Shaping a nanobody against Brochothrix acylphosphatase

A tyrosine projecting from a helix of Brochothrix acylphosphatase is the landmark of this binding site, offering a ring for nonpolar contact and a hydroxyl for hydrogen bonding. The binder is a nanobody, and numbering runs sequentially along each chain. All structures and binding effects here come from calculation, and only experiments could confirm them.

Target sequence: MDNLTTCEIQAYGTVQGVGFRYGTLFIARSLGLSGWVKNMPDYSVLIHVKGNKHDIITFIDKLKKGPTPSARVTKLETTWDIEPPIQTDFTIIY

Starting nanobody: EVQLVESGGGLVQPGGSLTLSCAASGFTSPGYMDAWYRQAPGKKRELVAAIFSSGGTMYMDSVKGRFTISRDNAKNSVYLQMNSLRAEDTAVYYCARIDLSRGDYKSWGQGTLVTVSS

Predicted starting complex, target first:
Amino acid sequence: MDNLTTCEIQAYGTVQGVGFRYGTLFIARSLGLSGWVKNMPDYSVLIHVKGNKHDIITFIDKLKKGPTPSARVTKLETTWDIEPPIQTDFTIIY
Amino acid sequence: EVQLVESGGGLVQPGGSLTLSCAASGFTSPGYMDAWYRQAPGKKRELVAAIFSSGGTMYMDSVKGRFTISRDNAKNSVYLQMNSLRAEDTAVYYCARIDLSRGDYKSWGQGTLVTVSS
């Protein structure tokens, strides 16, 4: 039985062009999370993450606060228990 | 277009220190960040540290407390102070400027080799 959990997070606001994906990368790696982050055509940022639930909750809280100086998150949508990302570390995808 | 030139690499013993420098020339509009990446043999290039034009910094966990990224805006230069070096820090180090307003377009330096060995 896999003790890890998964989450899809979609971030809205001033989240593209402000280094959001790089801030996300550093936070995810510091928490030992795996997955990916991607800019979306609707100007949102999409994240799939796998790891310990407590660490994912911490990750979400840090994203809400803006992971970079110029990022402004107005809404985060979360969906738990998604198909796990295949990545074993955390990466920016395009 | 910005051009980047790294310097300061070399051979150093474990526990030693090096300062890498990256001189930028040319013009970049606001909304960029500068970063150091490294690439060890057989591995992909990885982001090590970043500094935003506004001054905020970020570090990968394995280098926090040992490496310090900084920028001198008057000289248009970025530095990486590397202390307490370990064999695992051996890599080619690349400076990058990332234009956050242009889809994270990256301008790269040619790299400077850091070897940490007894």

That tyrosine, target Tyr22, begins in contact with binder Met33 in CDR1, Met58 in CDR2, and Ile98, Leu100, Asp104 and Lys106 in CDR3. The same target helix carries Arg21 and Phe26, and follows a loop containing Gly17, Val18 and Gly19. Each variant makes replacements in the best design so far and is compared with it; only improvements carry forward.

Q: What happens with Ala50 to Tyr, Met58 to Val and Asp104 to Leu?

A: Predicted affinity falls sharply. Originally, binder Ala50 in CDR2 grazes target Phe26, Met58 lies against target Tyr22, Gly23 and Phe26, and Asp104 forms a salt bridge with target Arg21. Leucine cannot keep that charge pairing, but the variant has no reliable modelled placement, and no single replacement can be blamed.

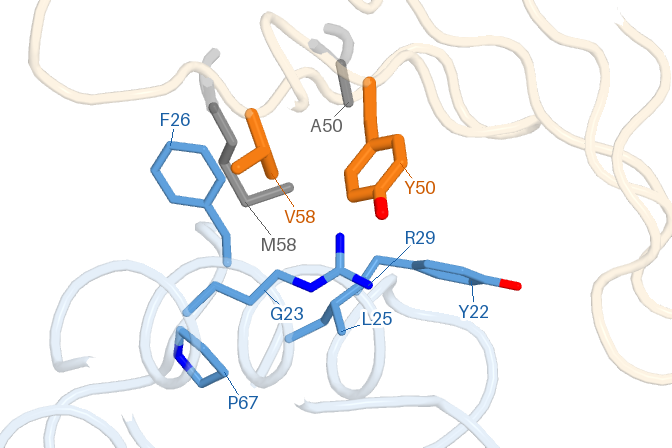
Met58 to Val and Ala50 to Tyr near target Tyr22, Gly23 and Phe26, with old side chains gray, new ones orange and target residues blue. Dashes in these pictures mark polar contacts in a single prediction; the text follows the consensus of the predictions, so the two can differ.

Q: How does Leu100 to Trp fare?

A: Predicted affinity holds about level. Leucine touches target Gly17, Val18, Gly19 and Tyr22, and tryptophan keeps all but Val18. Binder Asp104 gains a hydrogen bond to target Tyr94 while binder Lys106 loses its bond to Tyr22, so gains and losses may cancel.

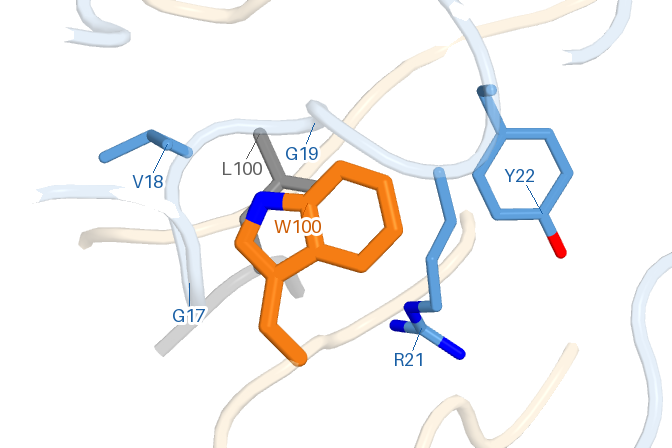
Leu100 to Trp beside target Gly17, Val18, Gly19 and Tyr22.

Q: What about Ser101 to Tyr with Asp104 to Gln?

A: The calculation disfavors this CDR3 pair. Binder Ser101 has no lasting target contact, whereas Asp104 pairs with target Arg21. Removing the charge could contribute, as could the bulky tyrosine, but the new complex is too uncertain to tell.

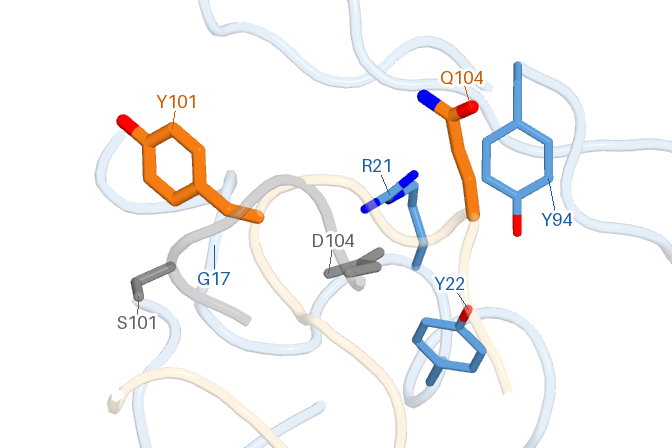
Ser101 to Tyr and Asp104 to Gln near target Arg21, Tyr22 and Tyr94.

Q: What follows from Ala50 to Phe with Lys106 to Val?

A: The variant is comparable by the score. Where alanine only grazes target Phe26, phenylalanine rests against both Phe26 and Tyr22. Valine gives up lysine's hydrogen bond to Tyr22, perhaps offsetting the added aromatic contact.

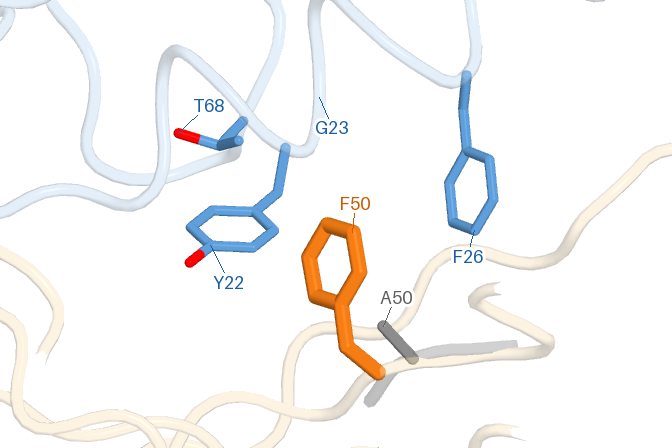
Ala50 to Phe beside target Tyr22 and Phe26.

Q: What does reversing a charge, Asp104 to Arg, do?

A: Predicted binding hardly changes. The salt bridge to target Arg21 disappears, and the new arginine lies against target Tyr94. The bridge therefore seems dispensable, at least when another contact takes its place.

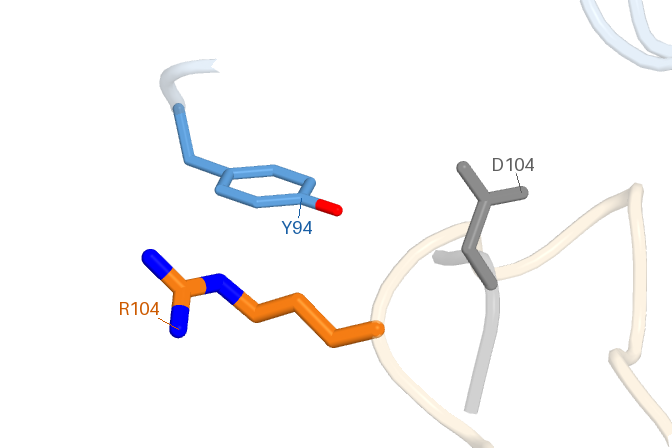
Asp104 to Arg beside target Tyr94, with the old binder laid onto the new pose.

Q: How does Met33 to Val compare?

A: It is predicted to diminish binding. The binder's methionine rests on target Tyr22, which a short, branched valine may fail to reach, though no dependable structure emerges to check this.

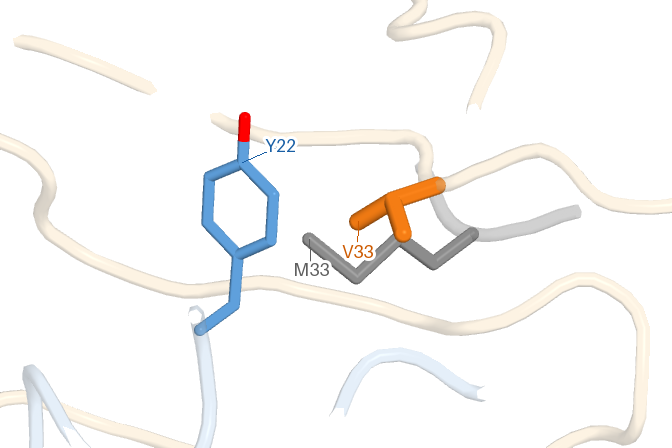
Met33 to Val beside target Tyr22.

Q: And a larger side chain, Met33 to Trp?

A: Predicted affinity falls steeply, and again the binder cannot be placed with confidence. With both smaller and larger residues disfavored, methionine's flexible shape may be what suits the space beside target Tyr22.

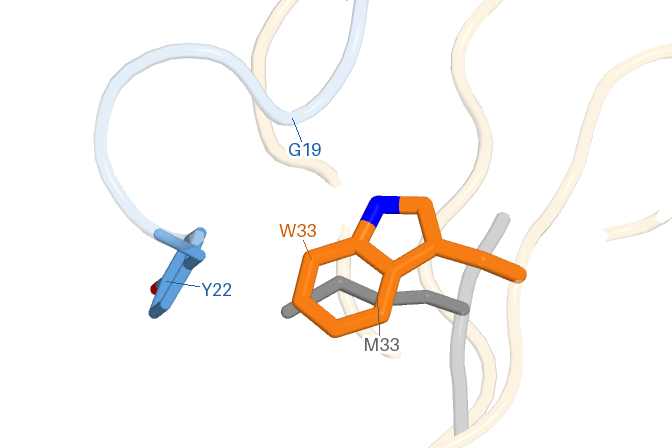
Met33 to Trp near target Gly19 and Tyr22.

Q: What comes of Gly103 to Asp?

A: This replacement is predicted to boost binding, and it joins the best design so far. Glycine at this CDR3 position makes no steady contact, while aspartate forms a salt bridge with target Arg21. Arginine's broad, positively charged group can engage neighboring carboxylates, which plausibly explains the gain. Binder Asp104 also comes against target Tyr94.

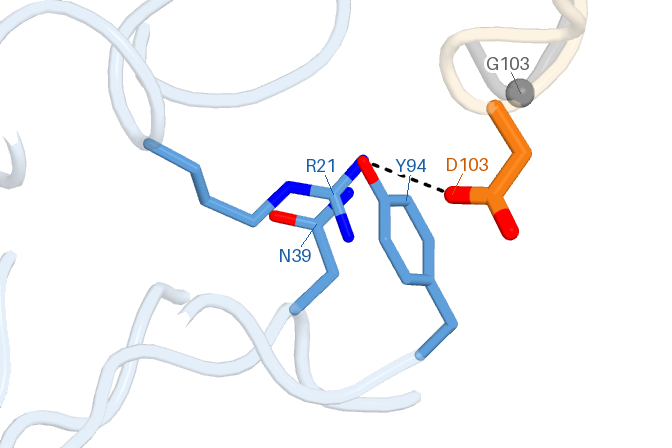
Gly103 to Asp near target Arg21, Asn39 and Tyr94.

Q: What is the effect of Pro30 to Arg with Ile98 to Val?

A: The calculation shows no clear preference. Binder position 30 in CDR1 holds no contact either way, and valine, though smaller than isoleucine, still reaches target Tyr22.

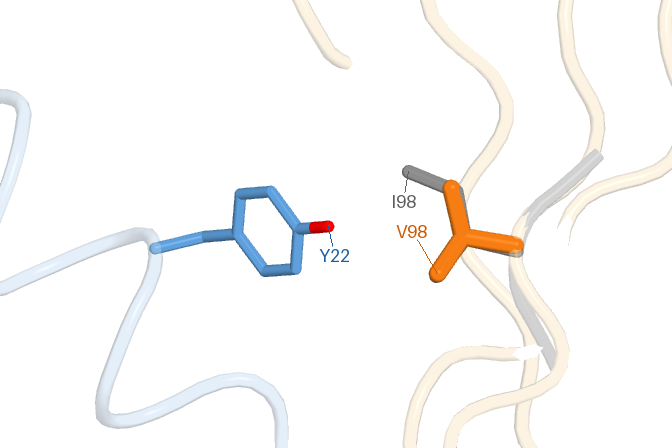
Ile98 to Val beside target Tyr22.

Q: How does Gly31 to Asn fare?

A: Predicted affinity stays about the same. The asparagine in CDR1 hydrogen bonds to the backbone of target Gly17, a contact glycine lacks. Such a bond may only repay the cost of displacing water.

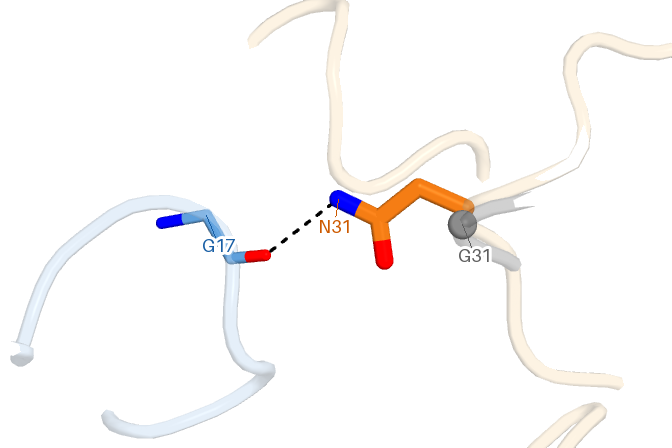
Gly31 to Asn beside target Gly17.

Q: What about Pro30 to Ser, Met58 to Leu and Asp103 to Asn together?

A: The variant is inferior by the score. Binder position 30 remains uninvolved, and leucine keeps methionine's contacts with target Tyr22 and Phe26 while adding Gly23. Neutral asparagine merely brushes target Arg21, making the lost salt bridge the likeliest cause, though it is not tested alone here.

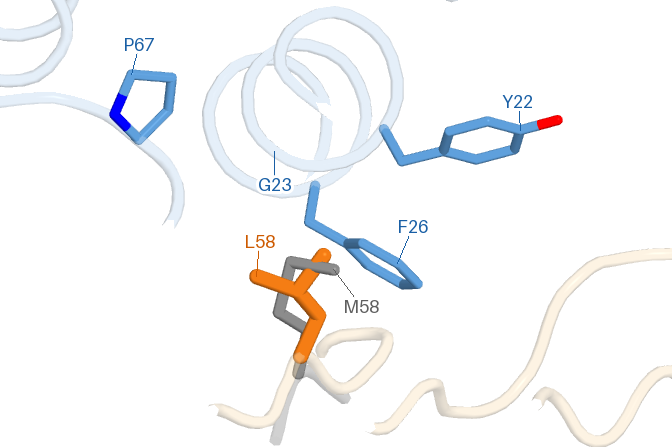
Met58 to Leu near target Tyr22, Gly23 and Phe26.

Q: What happens with Ser54 to Ala and Thr57 to Ala?

A: The pair is favored by the calculation, and both carry forward. Neither CDR2 position steadily touches the target before or after. Elsewhere, binder Tyr37 and Asp104 gain hydrogen bonds to target Tyr22 and Tyr94 respectively, while binder Met58 leaves Tyr22. The benefit may be indirect, through a shift in how the nanobody sits.

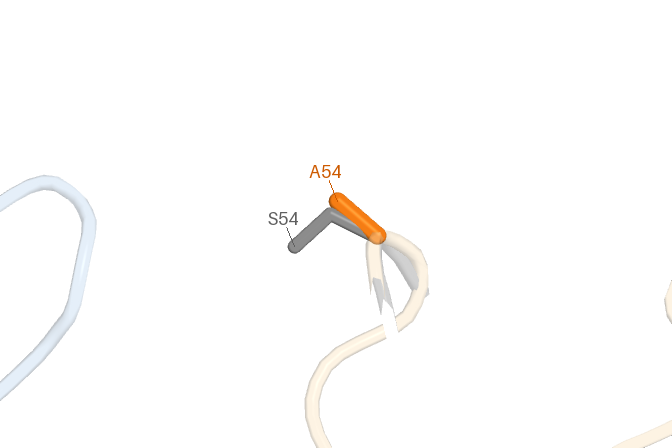
Ser54 to Ala, with no target residue close enough to be drawn.

Q: What does Asp103 to Leu do?

A: Predicted affinity falls. Leucine loses the salt bridge to target Arg21 and only skims target Tyr94, while binder Tyr37 and Leu47 lose their hold on target Tyr22. This lone replacement supports the inference that negative charge matters at position 103.

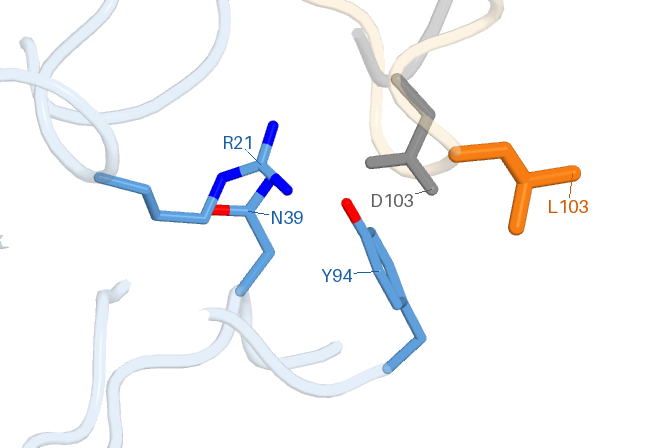
Asp103 to Leu near target Arg21, Asn39 and Tyr94.

Q: How does Leu100 to Val with Lys106 to Val compare?

A: It is strongly disfavored by the calculation. Binder Val100 still touches target Gly17, Val18 and Gly19, but Val106 loses the hydrogen bond to target Tyr22. Earlier variants shed that bond with little net cost, one through this same replacement, so the contacts do not fully explain the drop.

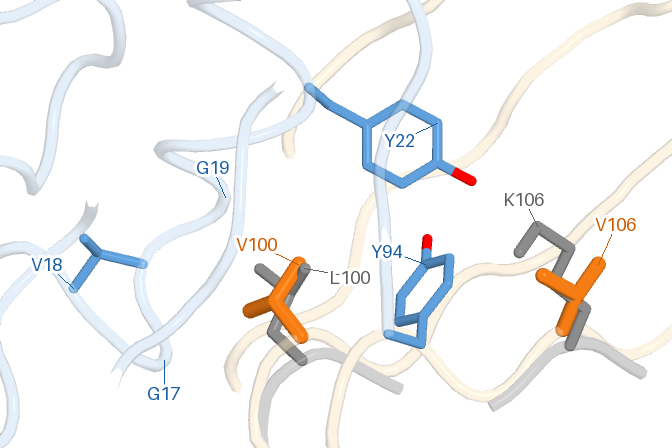
Leu100 to Val and Lys106 to Val near target Gly17, Val18, Gly19 and Tyr22.

Q: What follows from Met33 to Phe with Tyr59 to Trp?

A: Together they are predicted to diminish binding greatly. Binder position 33 still meets target Tyr22, and position 59 in CDR2 still only grazes target Phe26. However, binder Tyr37 and Leu47 lose contact with Tyr22. A rigid ring at 33 may disturb that neighborhood, consistent with the tryptophan result there, although Trp59 could share responsibility.

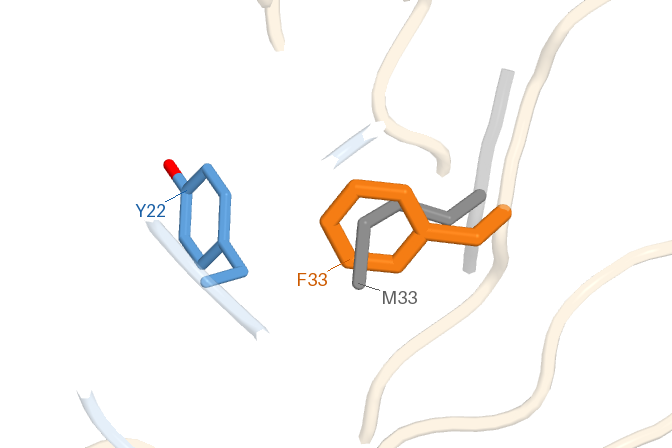
Met33 to Phe beside target Tyr22.

Q: What about Leu100 to Ile, Asp104 to Glu and Lys106 to Trp?

A: This variant is far inferior by the score. Beforehand, binder Leu100 covers the target's Gly17 loop, Asp104 bonds with target Arg21 and Tyr94, and Lys106 bonds with target Tyr22. Altering branching, reach and bulk at once may upset the fit of CDR3, but there is no trustworthy complex to inspect.

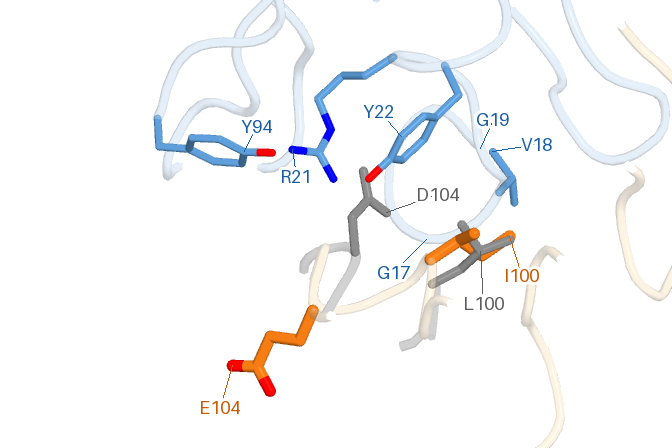
Leu100 to Ile and Asp104 to Glu near target Gly17, Arg21, Tyr22 and Tyr94.

Q: What comes of Ile98 to Val, Leu100 to Phe and Tyr105 to Lys?

A: Predicted affinity rises, and all three are kept. Binder Val98 retains contact with target Tyr22, Phe100 covers target Gly17, Val18 and Gly19 as leucine did, and position 105 still has no steady partner. Binder Ala54 now reaches target Pro69. A flat ring may suit the exposed backbone of the glycine-rich loop, but no one replacement can take the credit.

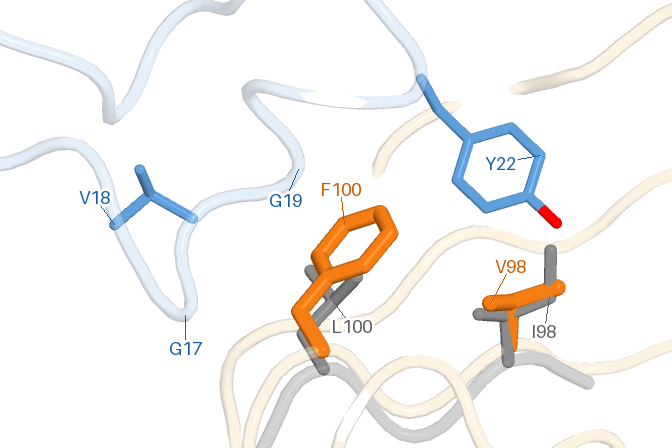
Leu100 to Phe and Ile98 to Val near target Gly17, Val18, Gly19 and Tyr22.

This variant is the best overall, far superior to the start by the score. It carries Ser54 to Ala, Thr57 to Ala, Ile98 to Val, Leu100 to Phe, Gly103 to Asp and Tyr105 to Lys.

Final nanobody: EVQLVESGGGLVQPGGSLTLSCAASGFTSPGYMDAWYRQAPGKKRELVAAIFSAGGAMYMDSVKGRFTISRDNAKNSVYLQMNSLRAEDTAVYYCARVDFSRDDKKSWGQGTLVTVSS

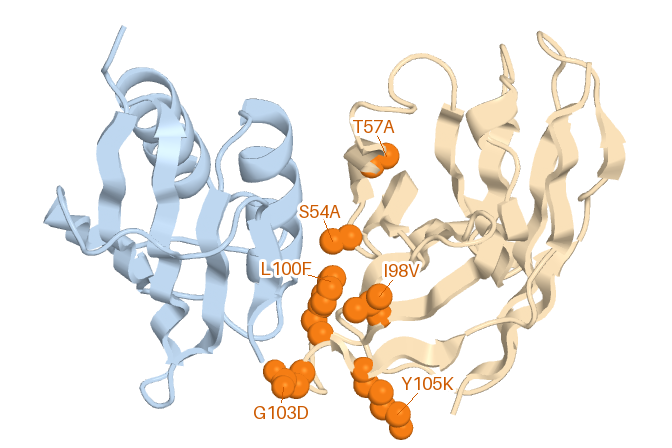
The whole final complex, with the target pale blue, the binder pale orange and side chains that differ from the start as orange spheres.

The predictions favor a binder that surrounds target Tyr22 with nonpolar side chains, here Met33, Leu47 and Val98, with Lys106 supplying a hydrogen bond. Binder Leu47, Ala50, Met58 and Met60 give target Phe26 similar nonpolar cover, while binder Phe52 and Ala54 meet the target loop at Pro69. Alanines at 54 and 57 are favored as a pair.

Opposite target Arg21, the predictions favor negative charge, most clearly at binder position 103; Asp104 also engages target Tyr94, although arginine is tolerated there in the starting design. The target's glycine-rich loop accepts a sizeable hydrophobic residue at binder position 100, whether leucine, tryptophan or phenylalanine. The calculations argue against neutralizing Asp103 or exchanging Met33 for valine or an aromatic residue and, less certainly because other replacements accompany them, against valine or isoleucine at 100.